# Design review: a minibinder for a plant ARID domain protein

The target is an ARID domain-containing protein from flowering plants (Mesangiospermae), and the sequence here may cover just one domain. Its site spans helices and loops, mixing hydrophobic side chains with lysines, arginines and small polar residues.

Target sequence: MSSDNESTPSQATVEMMATSPAKIKEYPEPLASHEVVVKDSSVFWDTLRRFHSIMSTKFMIPVIGGKELDLHVLYVEVTRRGGYEKVVVEKKWREVGGVFRFSATTTSASFVLRKHYLNLLFHYEQVHLFTARGPLLHPIGLFFFLKPSSIDYF

The starting binder has 64 residues and four helices: SEIVAELIDMLKNKPISPEEGSRFIKERKRKGYSPEVIDDLKDVFFEQVDKRYGLKALEKFKFN

Structure prediction before any mutation:
């Protein structure tokens, strides 16, 4: 007869021990091809949600002017212009904003779109448009205002 | 430059006013600054609002 009787209260009842260990974030493999995520909005939304889950980042659909922001449209318009950094360098954020109803009006709308893109789509873009790997890339930000072309206008 | 530094200085040490920001920018537009410079100034203003109050605060500044 076995001399080992099961009498140990299991620590498995300590549910909610979901670990959140700090790890160096690196880009995963693309969840779908760029062509597919641009052409199929359901694939875009599914992969975007999964991407934020993989990266352990918060995902909430922004509201601008009382309307939910269509992140798929935003992604398509930015990536067709070559991606976030090219849109910044070529000063095309107003043009991107022009495809949204409220964006026909002001620079503030295009500024808000740019910030939401940075927060929700920039890293997704690096993976799905550029197939970047390794540690997260750093987007250009405030340096845009210090470029010689901006200074030359003063 | 001077115009960016002037805007930042105007915004220092007091609550940011949408009316003051709009007036500052409209005055430079009237003085003939190029549309690209005007757009850069708007971005500087919004960046200061975002830095100090967060992105959601820009909704209170109204889109024009």
């Amino acid at each position: 007869m076995s001399s080992d009787n099961e009498s140990t209260p299991s620590q498995a009842t300590v549910e909610m021990m979901a670990t959140s260990p700090a790890k160096i974030k690196e880009y995963p493999e693309p969840l779908a091809s760029h062509e597919v995520v641009v052409k199929d909005s359901s694939v875009f939304w599914d992969t975007l949600r999964r991407f934020h889950s993989i990266m352990s980042t918060k995902f909430m659909i922004p509201v601008i002017g009382g309307k939910e922001l269509d992140l798929h449209v935003l992604y398509v318009e930015v990536t067709r212009r070559g991606g976030y950094e090219k849109v910044v360098v070529e000063k095309k954020w107003r043009e991107v904003g022009g495809v949204f109803r409220f964006s026909a009006t002001t620079t503030s709308a295009s500024f808000v779109l740019r910030k939401h893109y940075l927060n929700l789509l920039f890293h997704y873009e690096q993976v799905h448009l550029f197939t970047a790997r390794g540690p997260l890339l750093h987007p250009i930000g405030l340096f845009f205002f210090l470029k010689p072309s901006s200074i030359d206008y003063f | 430059s001077e115009i960016v530094a002037e805007l930042i200085d105007m915004l220092k040490n007091k609550p940011i006013s949408p009316e003051e920001g709009s007036r500052f920018i409209k005055e430079r537009k009237r003085k003939g600054y190029s549309p690209e410079v005007i757009d850069d100034l708007k971005d500087v203003f919004f960046e200061q609002v975002d830095k100090r109050y967060g992105l959601k605060a820009l909704e209170k500044f109204k889109f024009n």

All structures and outcomes here are computed rather than measured, and real binding may differ. Each round makes substitutions in the incumbent, the best binder so far, and is judged against it.

## Round 1: tryptophan in place of Glu36, isoleucine in place of Val37, valine in place of Asp50

With these three helix 3 substitutions, predicted affinity worsens sharply. In the incumbent, Glu36 grazes target Tyr153, Val37 rests on target Phe154, and Asp50 meets target Phe111 while forming a salt bridge with target Lys115. The variant cannot be placed reliably. Losing that charge pair may contribute, but the three effects cannot be separated.

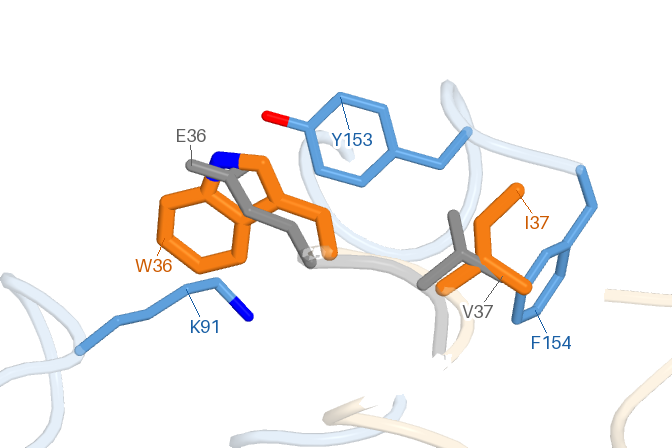
Trp36 and Ile37 are overlaid on the earlier pose near target Lys91, Tyr153 and Phe154, with old side chains gray, new ones orange and target residues blue. The close-ups each come from a single predicted structure, whose polar contacts are dashed; the text goes by what most predictions agree on, which may be fewer bonds.

## Round 2: leucine in place of Ala5, glutamate in place of Pro35

The binder changes in helices 1 and 3, and its modelled affinity holds steady. The pose shifts and Leu5 brushes target Ser150, where alanine has no lasting contact. Position 35 stays free of the target, and neither substitution is kept.

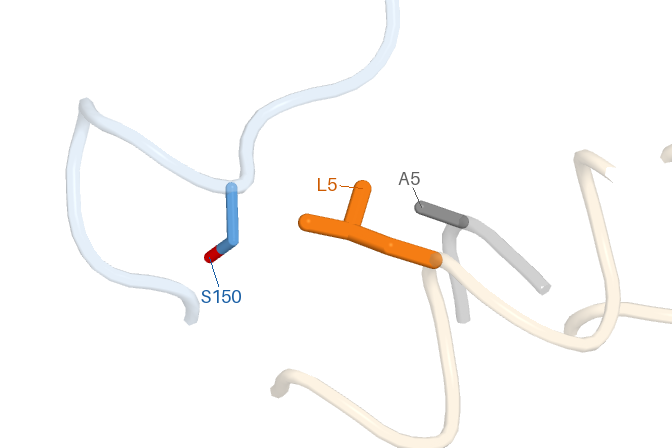
Leucine in place of Ala5 is shown with target Ser150.

## Round 3: glutamate in place of Pro35

Introducing this glutamate alone is expected to leave binding intact. Neither residue engages the target. The binder moves and its Leu58 gains a backbone hydrogen bond to target Ser108, without evident benefit, so the incumbent stays.

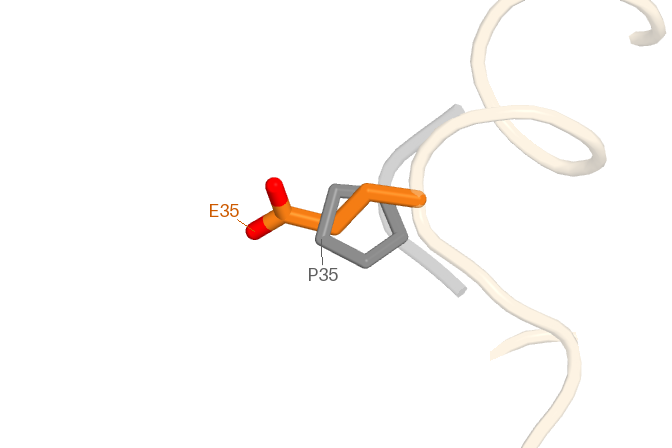
Glutamate in place of Pro35 has no target residue near enough to draw.

## Round 4: methionine in place of Glu47

Grafting methionine into helix 3 loosens the predicted grip. Glu47 lies against target Phe111 and Leu142 and forms salt bridges with target Arg114 and Lys115. Methionine touches target Phe111 and Phe143 but cannot pair with a charge, which probably explains the loss. Binder Asp39 also stops packing against target Arg94.

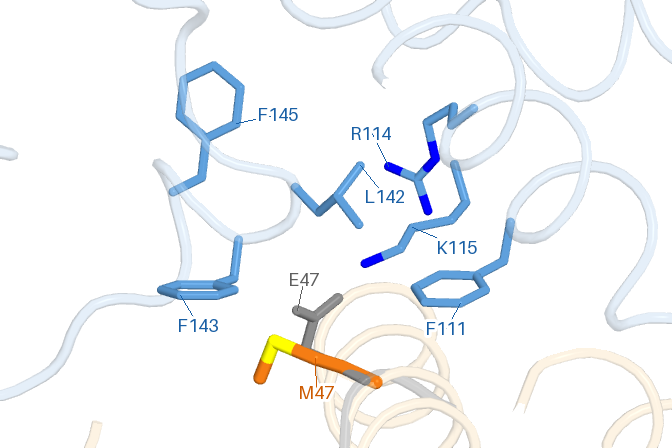
Methionine in place of Glu47 is shown with target residues including Phe111, Arg114, Lys115 and Phe143.

## Round 5: tyrosine in place of Phe46

Under this substitution, the modelled interface is neither stronger nor weaker. Phe46, on helix 3, sits against target Thr107, Ser108 and Phe111. Tyrosine keeps the latter two in a shifted pose, while binder Leu58 leaves target Val112. Either aromatic ring appears to serve, and phenylalanine stays.

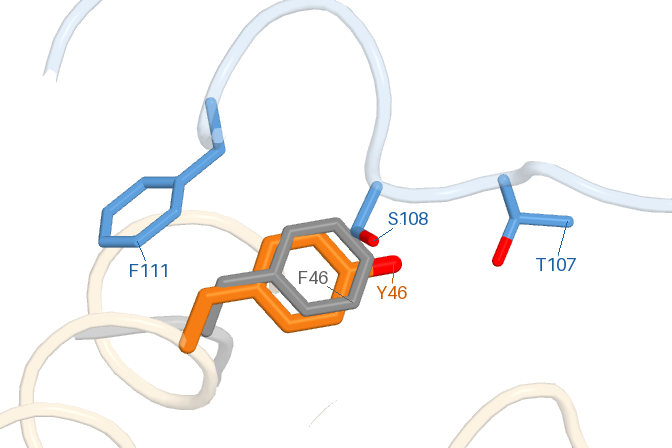
Tyrosine in place of Phe46 is shown with target Thr107, Ser108 and Phe111.

## Round 6: methionine in place of Phe63

The methionine variant is predicted to bind on par with the incumbent and is not kept. Phe63, in the binder's terminal loop, nestles against target Ile64, Ser108 and Ala109. Methionine exchanges that packing for a backbone hydrogen bond to target Thr107, which may compensate.

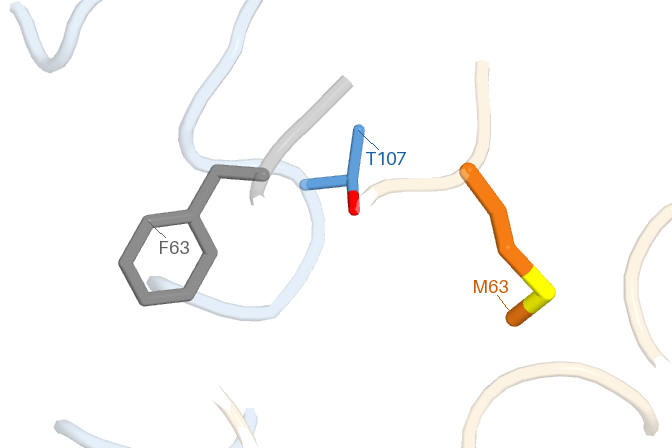
Methionine in place of Phe63 is shown with target Thr107, the old binder overlaid on the new pose.

## Round 7: glutamine in place of Phe63

With glutamine at the same position, predicted affinity worsens greatly, and no dependable pose emerges. Lost ring packing cannot be the whole reason, since methionine gives it up too. Glutamine is similar in size to methionine but polar, which suggests that hydrophobic character matters here.

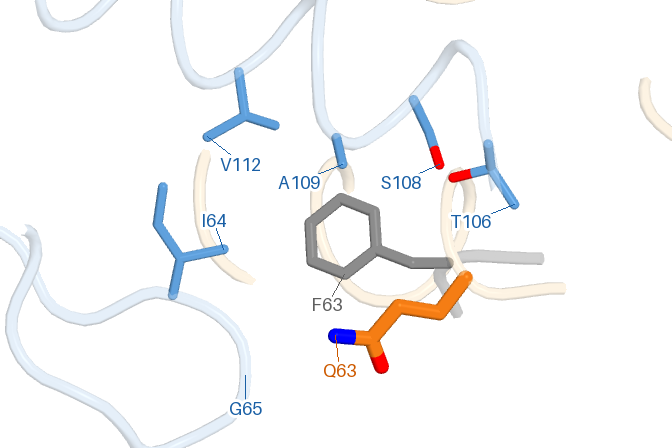
Glutamine in place of Phe63 is overlaid on the earlier pose near target residues including Ile64, Ser108 and Ala109.

## Round 8: arginine in place of Glu47

Arginine reverses the charge at this position, and computed affinity falls. In a shifted pose it reaches target Phe111 and Phe154, but the salt bridges to target Arg114 and Lys115 disappear, as does binder Asp39's packing against target Arg94. Together with the methionine result, this points to a need for negative charge.

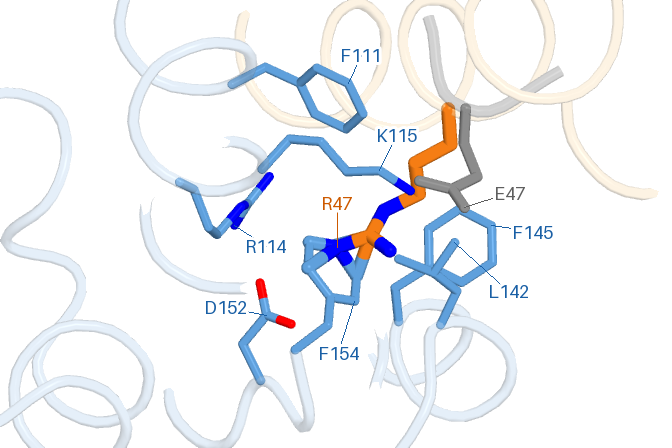
Arginine in place of Glu47 is shown with target residues including Phe111, Arg114, Lys115 and Phe154.

## Round 9: proline in place of Glu36

Introducing proline leaves predicted binding about the same, and the starting design remains the incumbent. The pose moves, trading a glancing touch on target Tyr153 for packing against target Lys91. Proline is often tolerated in a helix's first turn, which may apply here in helix 3.

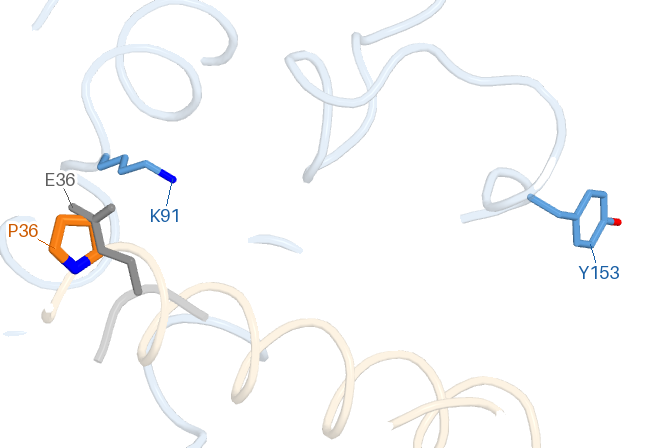
Proline in place of Glu36 is shown with target Lys91 and Tyr153.

## Round 10: glutamine in place of Arg28, aspartate in place of Glu36

Grafting this pair onto the incumbent improves its modelled grip, and both substitutions carry forward. Position 28, in helix 2, has no stable target contact either way. Asp36 skims target Lys91 instead of Tyr153, and the shifted pose gives binder Leu58 a backbone hydrogen bond to target Ser108. That bond also appears in round 3 without a gain, so the contacts do not settle the cause.

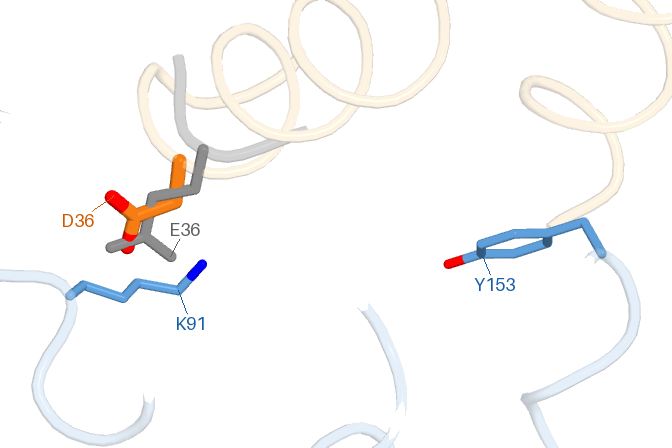
Aspartate in place of Glu36 is shown with target Lys91 and Tyr153.

## Round 11: leucine in place of Ala5, arginine in place of Lys31, valine in place of Leu58

Under these substitutions, the interface is predicted to strengthen, making this the incumbent. Positions 5 and 31 hold no contact before or after. In helix 4, Val58 keeps leucine's packing against target Phe111 and Val112 but drops the bond to target Ser108.

Binder Lys56 gains a hydrogen bond to the backbone of target Val63, and binder Glu59 meets target Val112, while binder Phe63 loses a backbone hydrogen bond to target Thr107. The smaller valine may let helix 4 settle differently, though no variant tests it alone.

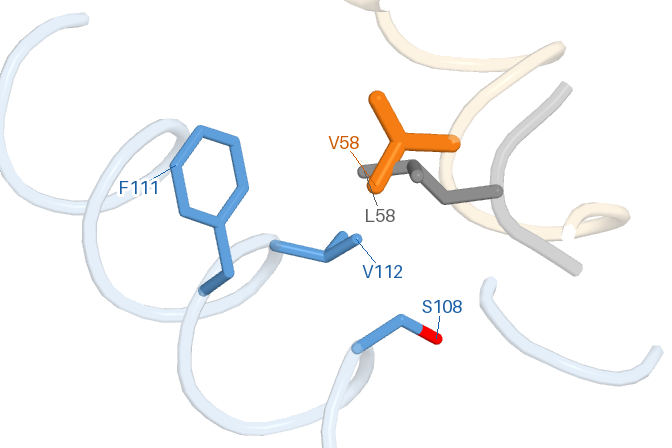
Valine in place of Leu58 is shown with target Ser108, Phe111 and Val112.

## Round 12: aspartate in place of Ser1, alanine in place of Lys42, aspartate in place of Glu59

This variant is expected to bind more loosely than the incumbent. All three positions disengage: Ser1's faint touch on target Asp152 goes, along with Lys42's packing against target Thr107 and Glu59's against target Val112. As the pose shifts, binder Asp43 finds target Phe143, but binder Leu55 and Lys56 lose target His116 and Val63, respectively. Shorter side chains at 42 and 59 plausibly contribute.

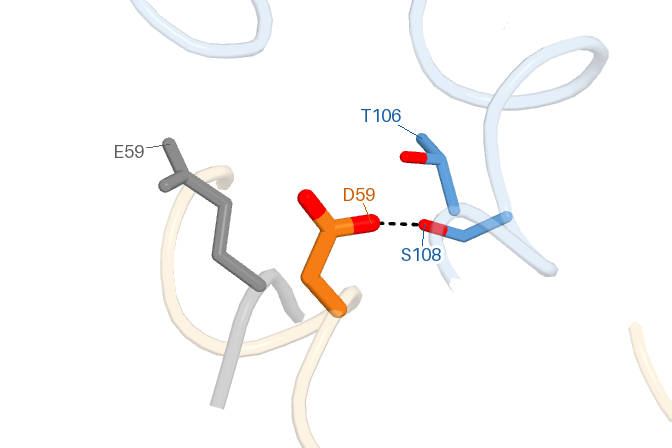
Aspartate in place of Glu59 is shown with target Thr106 and Ser108, the old binder overlaid on the new pose.

## Round 13: valine in place of Tyr33

With valine in this loop, computed affinity is maintained. The pose shifts, but neither side chain holds on to the target, and tyrosine stays.

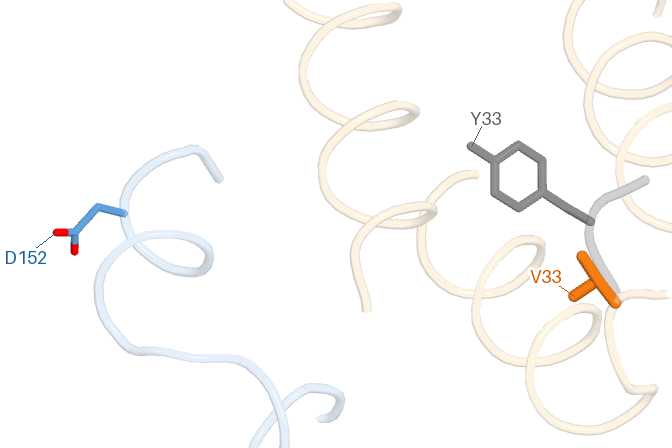
Valine in place of Tyr33 is shown with target Asp152.

## Round 14: glutamate in place of Pro35

This substitution returns on the newer incumbent, and predicted affinity again holds steady. Position 35 remains unengaged, although neighboring Asp36 now leans on target Lys91. Proline is retained.

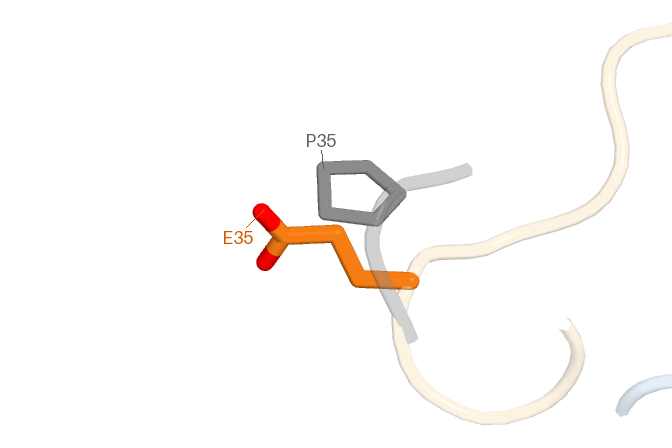
Glutamate in place of Pro35 appears with no target residue in drawing range.

## Round 15: tyrosine in place of Ile3

Introducing tyrosine into helix 1 leaves modelled binding intact. Ile3 touches target Phe154 in the starting design but has no persistent contact in the incumbent. The larger ring finds none either and is not adopted.

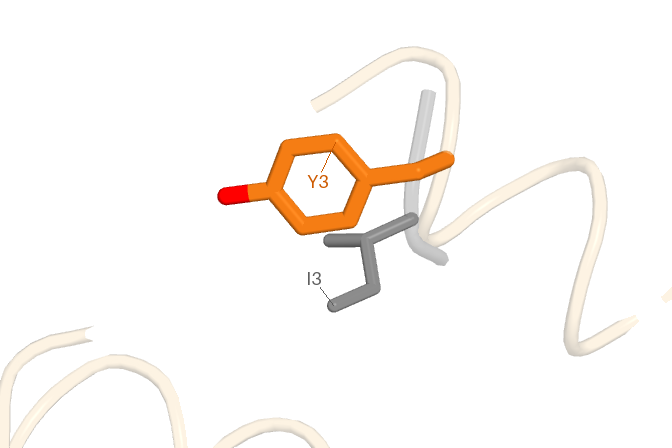
Tyrosine in place of Ile3 is shown with the old binder overlaid on the new pose and no target residue nearby.

## Round 16: glycine in place of Pro15

Grafting glycine into this loop improves the predicted grip, and the variant becomes the incumbent. Neither residue has a stable target contact, yet the pose changes. Binder Leu5 now meets target Leu146, while binder Glu59 leaves target Val112 to lie against target Ile64 and hydrogen bond with the backbone of target Gly65. Binder Phe46 loses target Thr107. Glycine allows backbone angles that proline forbids, so a freer loop may let the helices reseat.

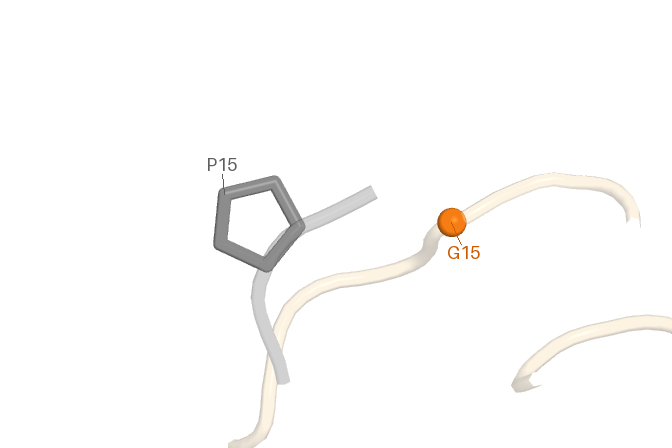
Glycine in place of Pro15 is shown with the old binder overlaid on the new pose and no target residue nearby.

## Round 17: tyrosine in place of Asp43, isoleucine in place of Leu55, aspartate in place of Glu59

Under these substitutions, the computed interface becomes far weaker. Tyr43 keeps aspartate's contact with target Leu142 and spreads onto target Phe111 and Arg114. Leu55 fits against target Phe111, Val112, Lys115 and His116, whereas isoleucine reaches only Phe111. Asp59 gives up target Ile64 and Gly65 for a hydrogen bond to target Ser108.

In the shifted pose, binder Glu47 loses its salt bridges and binder Lys56 its bond to target Val63. New contacts from binder Asp36, Lys42 and Asp50 apparently cannot compensate. Tyrosine may crowd out Glu47, and the branching of isoleucine may fit poorly, but neither effect is isolated.

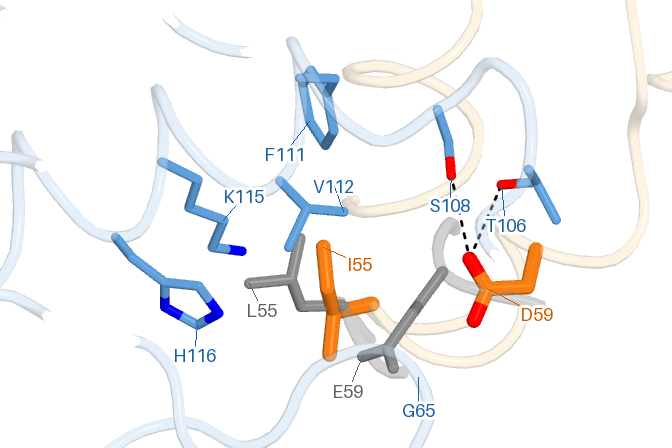
Isoleucine in place of Leu55 and aspartate in place of Glu59 are shown with target residues including Gly65, Ser108, Phe111 and His116.

## What this target wants

The best design comes from round 16 and is predicted to bind far better than the start. It carries Leu5, Gly15, Gln28, Arg31, Asp36 and Val58.

Final sequence: SEIVLELIDMLKNKGISPEEGSRFIKEQKRRGYSPDVIDDLKDVFFEQVDKRYGLKAVEKFKFN

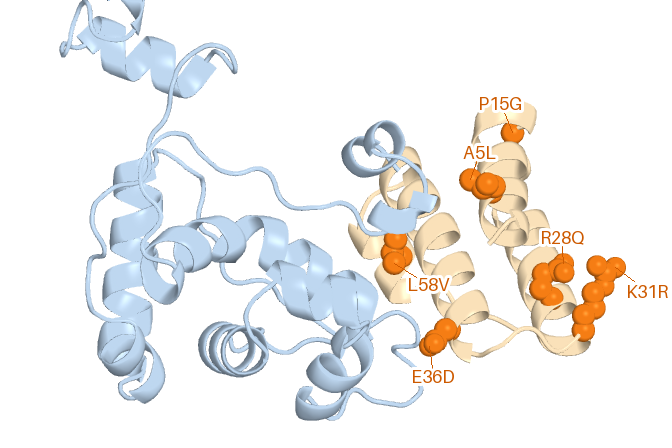
The final complex shows the target in pale blue, the binder in pale orange and the changed side chains as orange spheres.

The predictions favor an acidic helix 3, with binder Asp39 paired to target Arg94, Asp40 to target Lys91, Glu47 to target Arg114 and Lys115, and Asp50 to target Lys115. The evidence is most direct for Glu47.

They also favor hydrophobic cover for target Phe111, supplied by an aromatic ring at binder position 46, leucine at 55 and valine at 58. Binder Val4, Leu5, Ile8 and Val44 cover the target patch of Phe143, Leu146 and Phe154. The long polar side chains of binder Lys56 and Glu59 reach the target backbone at Val63 and Gly65, and glycine at binder position 15 seems to help indirectly.

The predictions argue against removing or reversing the binder's charge at 47, and against glutamine at 63, even though Phe63 is not among the final contacts. Valine at 50, alanine at 42, tyrosine at 43, isoleucine at 55 and aspartate at 59 also warrant caution, although each is seen only alongside other substitutions.